Researcher: What sort of surface does the binder cover on this DUF2634 domain-containing protein from Bacillaceae?

The target sequence is: MKWIPRSPTESTIYPRVNVDTYKTDLAMSFDEDGADIIIENGDMKTVSGLDNFIQRLKSVLLANKTELFDYGLFEMFPKSTDQDKFNRECQLLAEALVSHQYSDSKPDNPNGLGYTIESVHSIEYDKAKYTLSVKVKVTGLDNPIQIDVLIPRQLRNT

The starting design, a 77-residue minibinder, is: MDFELFKEIYIDFRKALNEKDNKETIKIIKKKLKKLKGKRARRLRPIIIKKLKNPSKEKLELLANLFRYFIIFKFFQ

Here is the predicted structure of the unmutated complex.
Amino acid sequence: MKWIPRSPTESTIYPRVNVDTYKTDLAMSFDEDGADIIIENGDMKTVSGLDNFIQRLKSVLLANKTELFDYGLFEMFPKSTDQDKFNRECQLLAEALVSHQYSDSKPDNPNGLGYTIESVHSIEYDKAKYTLSVKVKVTGLDNPIQIDVLIPRQLRNT
Amino acid sequence: MDFELFKEIYIDFRKALNEKDNKETIKIIKKKLKKLKGKRARRLRPIIIKKLKNPSKEKLELLANLFRYFIIFKFFQ
Repeated sequence: MKWIPRSPTESTIYPRVNVDTYKTDLAMSFDEDGADIIIENGDMKTVSGLDNFIQRLKSVLLANKTELFDYGLFEMFPKSTDQDKFNRECQLLAEALVSHQYSDSKPDNPNGLGYTIESVHSIEYDKAKYTLSVKVKVTGLDNPIQIDVLIPRQLRNT
Repeated sequence: MDFELFKEIYIDFRKALNEKDNKETIKIIKKKLKKLKGKRARRLRPIIIKKLKNPSKEKLELLANLFRYFIIFKFFQ
């Protein structure tokens, strides 16, 4: 099921231009069994730049809030099989995505994305593939990019 | 429960990041790392302890973030 608004959901706050090529994180793999860190040559692999942004965006879409961290948007996952309800769920998620990106992206903020999401162009959920797809315009890139998020088995029936 | 121990280790890493002399806090972290059980702990403990031999702000931030991910991702097993 796909949501494409007439106008992209835009940030209501002037975005910082923050291409943070120094924001480094542990590289993770995401599959049906969950997420895990990547070991390469006997050490934990790292990721930075746009690849880290993509990984962090996947992370925020799959994470649940905890008592220690007010982080994660998985509770806003568009679950409805009715198109009108799905559209409303997607709009709320899109609004959260543009608002969430204004968390401080400084090196001492672990929740920062490193890039600013200017607008959300579409959201799609393919239930047969358990894949959530989000299309976003990111500051510093000419064209919107699509991020595909596989929903792990543990999250499919919540 | 490992989640409570993950929270303790995360908090200790954040403390070490804010201290001018963090040697004692890092010793506490190493002791708590030895209490972690299971397949993940067996795989990761030696790598984590090796990074703590020559700690830096960058290494401590990455390791704190590892434990943040353990806390926020219940499927991270």

Modeller: It covers a patchwork of loops, strands and helices, where hydrophobic target residues such as Leu26, Met28, Met44 and Phe69 lie among the acidic Asp25, Asp36 and Asp43. All the structures and binding effects here are computed, not measured. Each design is compared with the template, the best design up to that point.

Researcher: Suppose I order F75P. Should it bind better or worse than the starting template?

Modeller: Neither; predicted binding is about the same, so the template stays. The binder's Phe75, in the loop after helix 4, lies against the target's Gly34, Ala35, Leu62, Pro152, Gln154 and Leu155. Proline keeps only Leu155, while the binder's Tyr10 gains the target's Leu68. The contacts don't explain why giving up so much costs so little.

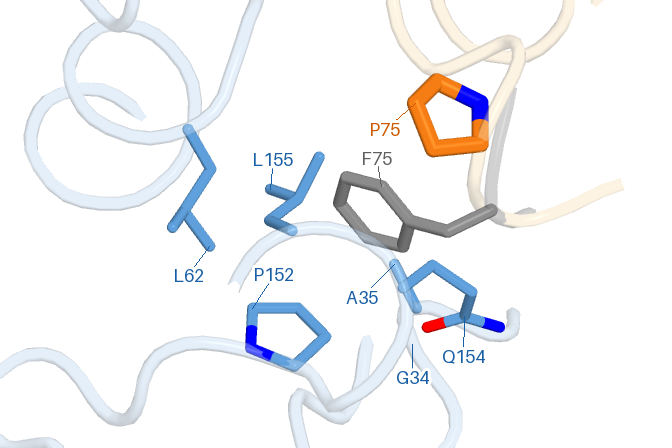
F75P beside the target's Gly34, Ala35, Leu62, Pro152, Gln154 and Leu155, with the old side chain gray, the new one orange and target residues blue. Here and below, any dashes link polar atoms that lie close in one sampled model; the description keeps to bonds found in a majority of the models.

Researcher: Is E61F harmful or helpful?

Modeller: Helpful, the predictions say, and it becomes the template. Glu61, in the binder's helix 4, has no stable partner, and phenylalanine only grazes the target's Thr24 and Arg56. Elsewhere, the binder's Arg68 gains the target's Tyr71, and its Phe75 gains the target's Phe30 and a backbone hydrogen bond with Ala35. The benefit may therefore come indirectly, from better seating.

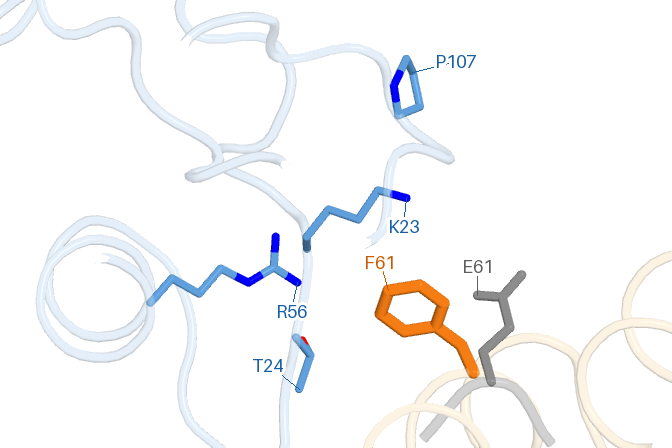
E61F with the target's Lys23, Thr24, Arg56 and Pro107.

Researcher: If I introduce R68K, does binding go down?

Modeller: No, it holds steady in the model, and the template is unchanged. The binder's Arg68, in helix 4, rests against the target's Phe69, Tyr71 and Pro110, and hydrogen-bonds to Asn111 and the Pro110 backbone. Lysine retains Phe69 and the backbone bond. Its long stem and positive tip seem to be enough.

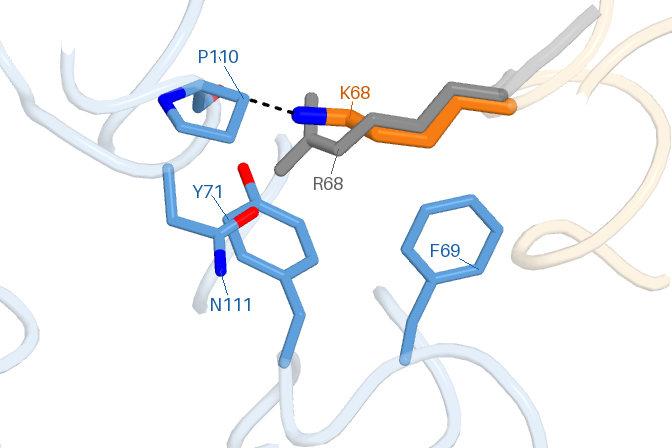
R68K with the target's Phe69, Tyr71, Pro110 and Asn111.

Researcher: Is F76L better, worse or the same?

Modeller: Worse, by prediction. Phe76, in the binder's terminal loop, spans the target's Met28, Ala35, Asp36 and Ile37, whereas leucine reaches only Ala35. The neighbouring Phe75 also loses its recently gained contacts. Leucine is hydrophobic too, but probably too small for this patch.

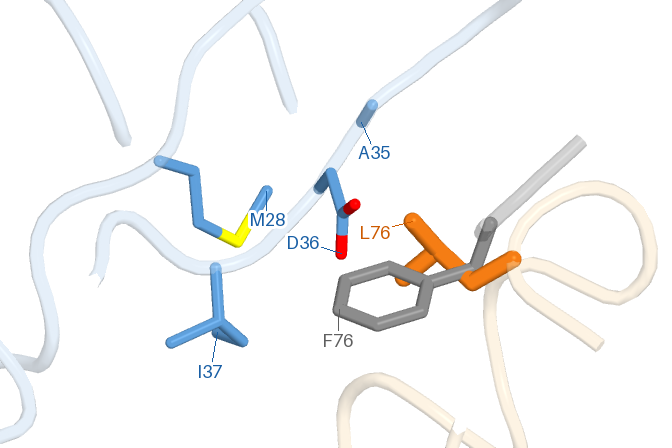
F76L with the target's Met28, Ala35, Asp36 and Ile37.

Researcher: Would ordering F73Y get me stronger or weaker binding?

Modeller: Weaker; binding is expected to drop. Phe73, in the same binder loop, nestles against the target's Met28, Ser59 and Ala63. Tyrosine hydrogen-bonds to Ser59, but trades Met28 and Ala63 for the target's Ala35 and Leu62. The binder's Phe75 also loses its hold on the target's Phe30 and Leu62. Accommodating the hydroxyl seems to disturb more packing than the new bond repays.

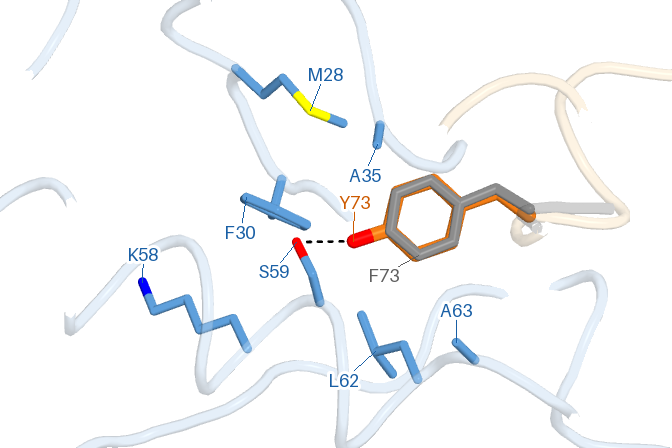
F73Y with the target's Met28, Phe30, Ala35, Lys58, Ser59, Leu62 and Ala63.

Researcher: Does N65Y hurt or help?

Modeller: It hurts, according to the model. The binder's Asn65, in helix 4, touches the target's Asp25 and hydrogen-bonds to it. Tyrosine still touches it, but without the bond. A short amide is probably better placed to donate to this carboxylate than a hydroxyl on the far side of a ring.

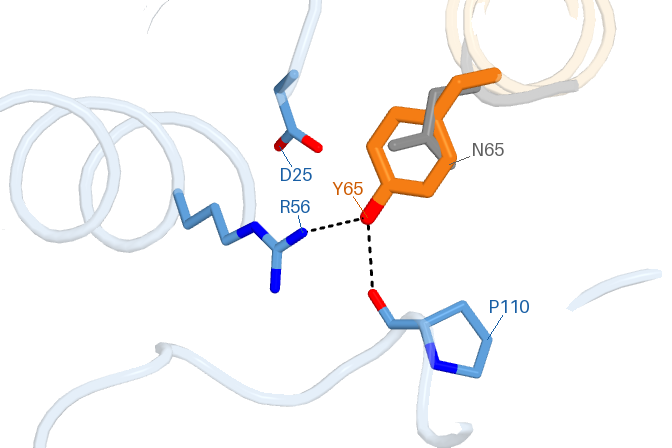
N65Y with the target's Asp25, Arg56 and Pro110.

Researcher: Does binding fall with Y10V?

Modeller: Yes, predicted binding falls sharply. Tyr10 extends from the binder's helix 1 onto the target's Phe69, which valine hardly reaches. The binder's Arg68 and Phe75 lose contacts too. The long aromatic side chain may help brace the wider interface.

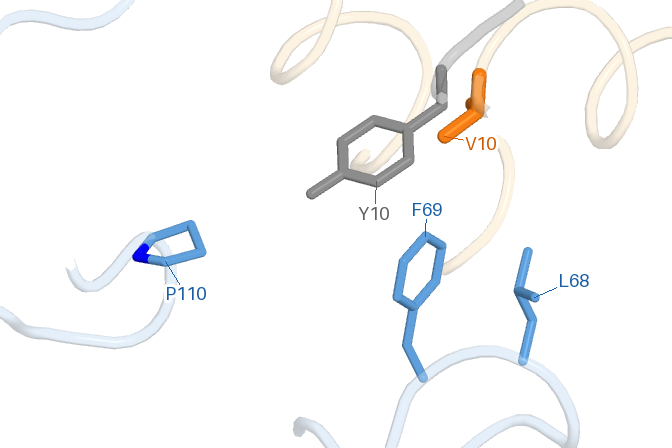
Y10V with the target's Leu68, Phe69 and Pro110.

Researcher: How does K51W compare with the template: better, worse or the same?

Modeller: Better, as modelled, so the template now carries E61F/K51W. Lys51, in the binder's helix 3, forms a salt bridge with the target's Asp43. Tryptophan replaces that with a hydrogen bond and lies across the target's Leu26 and Met44. Its indole plausibly suits this mixed site by offering both an NH donor and a broad hydrophobic face.

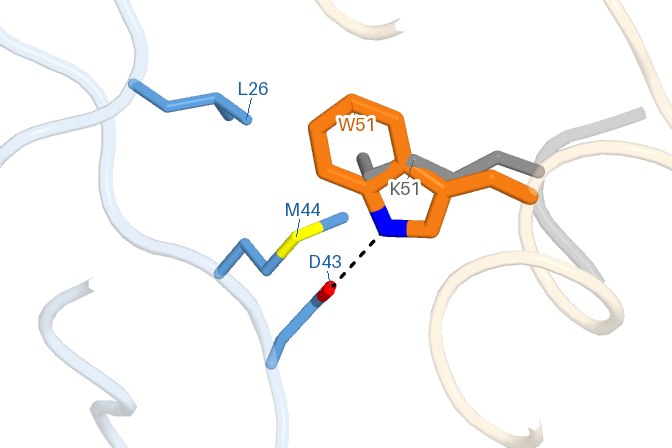
K51W with the target's Leu26, Asp43 and Met44.

Researcher: I'm considering ordering I72F. Would binding improve or drop?

Modeller: It is predicted to drop. The binder's Ile72, in helix 4, sits against the target's Phe69 and Tyr71. Phenylalanine keeps both and adds Ala63, but the binder's Phe61, Arg68 and Phe75 lose touch with the target's Asp108, Tyr71 and Phe30, respectively. The larger ring may be displacing its neighbours.

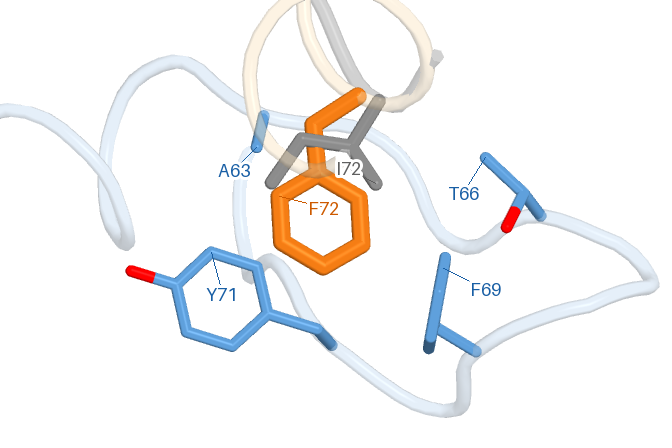
I72F with the target's Ala63, Thr66, Phe69 and Tyr71.

Researcher: On this template, is R68K harmful or helpful?

Modeller: Neither, going by the prediction, so arginine stays. Lysine preserves the packing against the target's Phe69 and Tyr71. It gives up the packing against Pro110 and the hydrogen bond to Asn111, but bonds to the Pro110 backbone. The Asn111 bond again looks dispensable.

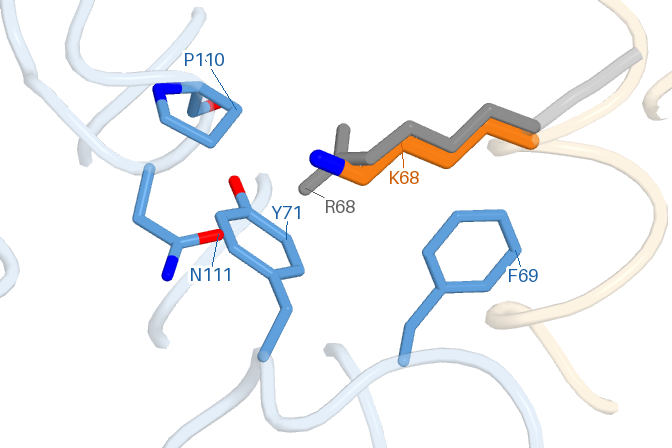
R68K in the E61F/K51W background, with the target's Phe69, Tyr71, Pro110 and Asn111.

Researcher: If I put in K74P, does binding weaken?

Modeller: Yes, it weakens in the model. Lys74, in the binder's terminal loop, has no lasting target contact, and proline just brushes the target's Leu155. Farther away, the binder's Lys7, Tyr10 and Trp51 lose the target's Leu68, Phe69 and Leu26, respectively, while helix 3 gains contacts at the target's Gly42 and Met44. Proline restricts the backbone, which may alter how the whole binder sits.

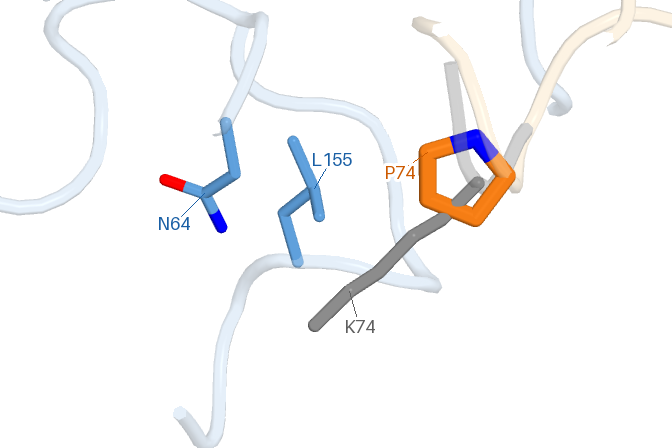
K74P with the target's Asn64 and Leu155.

Researcher: Is W51Y better, worse or the same as the template?

Modeller: Much worse, by prediction. Like tryptophan, tyrosine hydrogen-bonds to the target's Asp43 and touches Met44, but it misses Leu26. The binder's helix 1 also loses the target's Leu68 and Phe69. A ring with a donor is apparently insufficient without the indole's breadth.

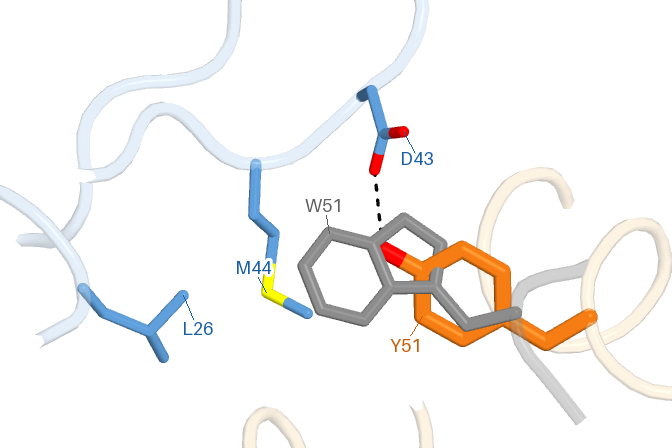
W51Y with the target's Leu26, Asp43 and Met44.

Researcher: If I order Y10G, should I expect better or worse binding?

Modeller: Worse; computed binding drops. Glycine has no side chain to take over from the binder's Tyr10 against the target's Phe69, and it may also loosen helix 1. The contacts don't explain why the penalty is milder than valine's on the earlier template.

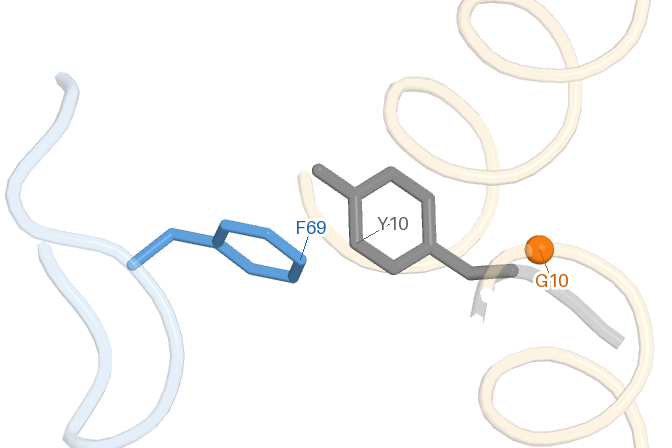
Y10G with the target's Phe69.

Researcher: Is W51L helpful or harmful?

Modeller: Very harmful, the model suggests. Leucine loses the target's Leu26, cannot hydrogen-bond to Asp43 and only skims Met44. Along with the tyrosine result, this suggests the site rewards tryptophan's particular size and shape over hydrophobicity alone.

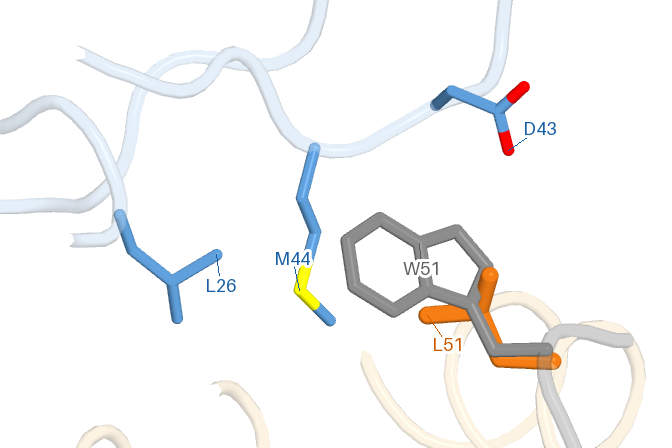
W51L with the target's Leu26, Asp43 and Met44.

Researcher: If I introduce Y10V into the current template, does binding go down?

Modeller: Yes, the predicted drop is again large. Valine makes no stable contact with the target's Phe69, and the binder's Lys7 and Trp51 lose the target's Leu68 and Leu26. Improving helix 3 apparently leaves the need for Tyr10 intact.

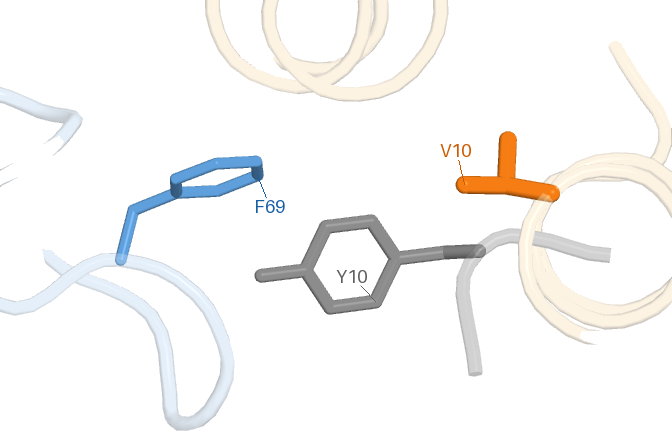
Y10V in the E61F/K51W background, with the target's Phe69.

Researcher: Does R40M come out better, worse or the same?

Modeller: About the same in the model, so the template stands. Arg40, in the binder's helix 3, makes a salt bridge with the target's Asp36 and a hydrogen bond to the Ala35 backbone. Methionine makes no persistent contact, though the binder's Leu44 gains the target's Met44. Those polar bonds may add little because water competes for them.

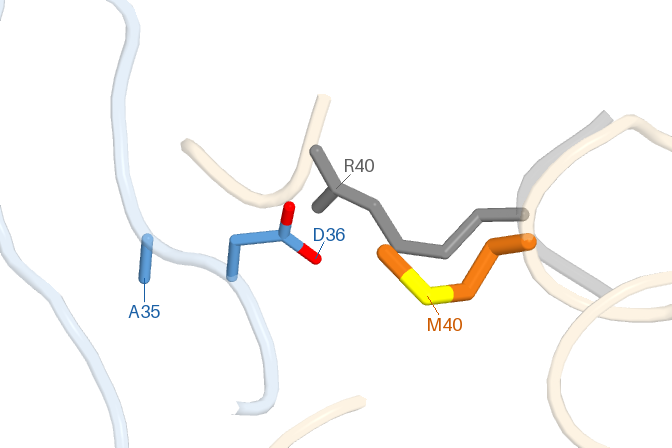
R40M with the target's Ala35 and Asp36.

Researcher: If I order I48F, will it bind better or worse?

Modeller: Far worse, it is predicted. Ile48, in the binder's helix 3, only lightly touches the target's Met44. Phenylalanine presses against it, but the binder shifts position. Helix 1 loses the target's Leu68 and Phe69, and the binder's Arg68 gains a salt bridge with the target's Asp25 while approaching the like-charged Arg56. The ring probably acts as a wedge.

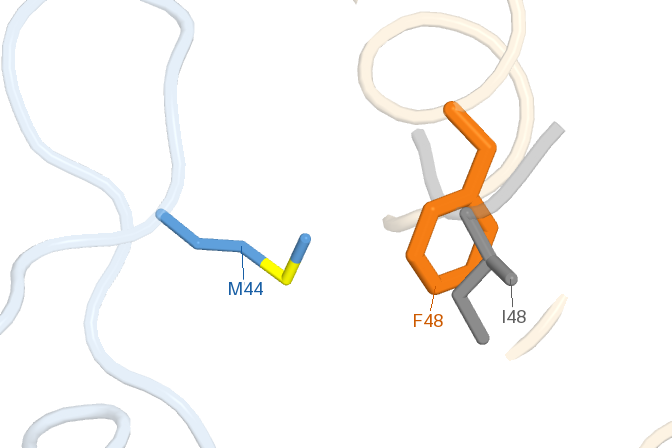
I48F with the target's Met44.

Researcher: Which design is best overall?

Modeller: E61F/K51W, which has a confidently modelled interface and is predicted to bind far better than the starting design.

Its sequence is: MDFELFKEIYIDFRKALNEKDNKETIKIIKKKLKKLKGKRARRLRPIIIKWLKNPSKEKLFLLANLFRYFIIFKFFQ

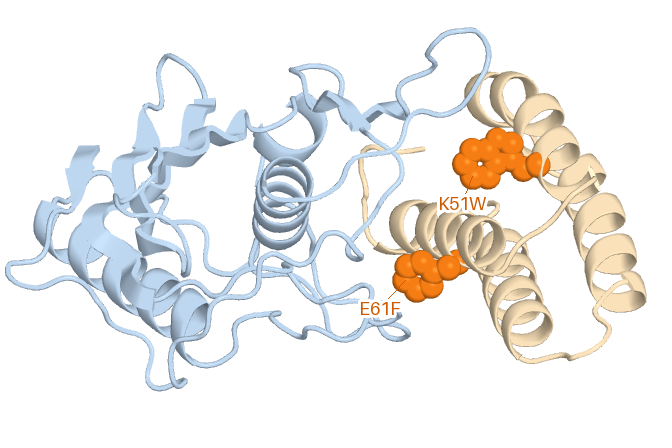
The final complex, with the target pale blue, the binder pale orange and the substituted Trp51 and Phe61 side chains as orange spheres.

Researcher: So what does this target want from a binder?

Modeller: The predictions favor well-fitted aromatic side chains: the binder's Trp51 across the target's Leu26, Met44 and Asp43, its Tyr10 against Phe69, its Phe73 against Ser59 and Ala63, and its Phe76 over Met28 and Ala35. They also favor phenylalanine over glutamate at binder position 61, perhaps indirectly, and a short donor, the binder's Asn65, for the target's Asp25.

There is latitude for lysine at binder position 68, methionine at 40 and, on the starting design at least, proline at 75. The predictions argue against shrinking binder positions 10, 51 or 76, enlarging the isoleucines at 48 and 72 to phenylalanine, putting tyrosine at 65 or 73, or placing proline at 74. They favor an added contact when the rest of the binder can stay seated.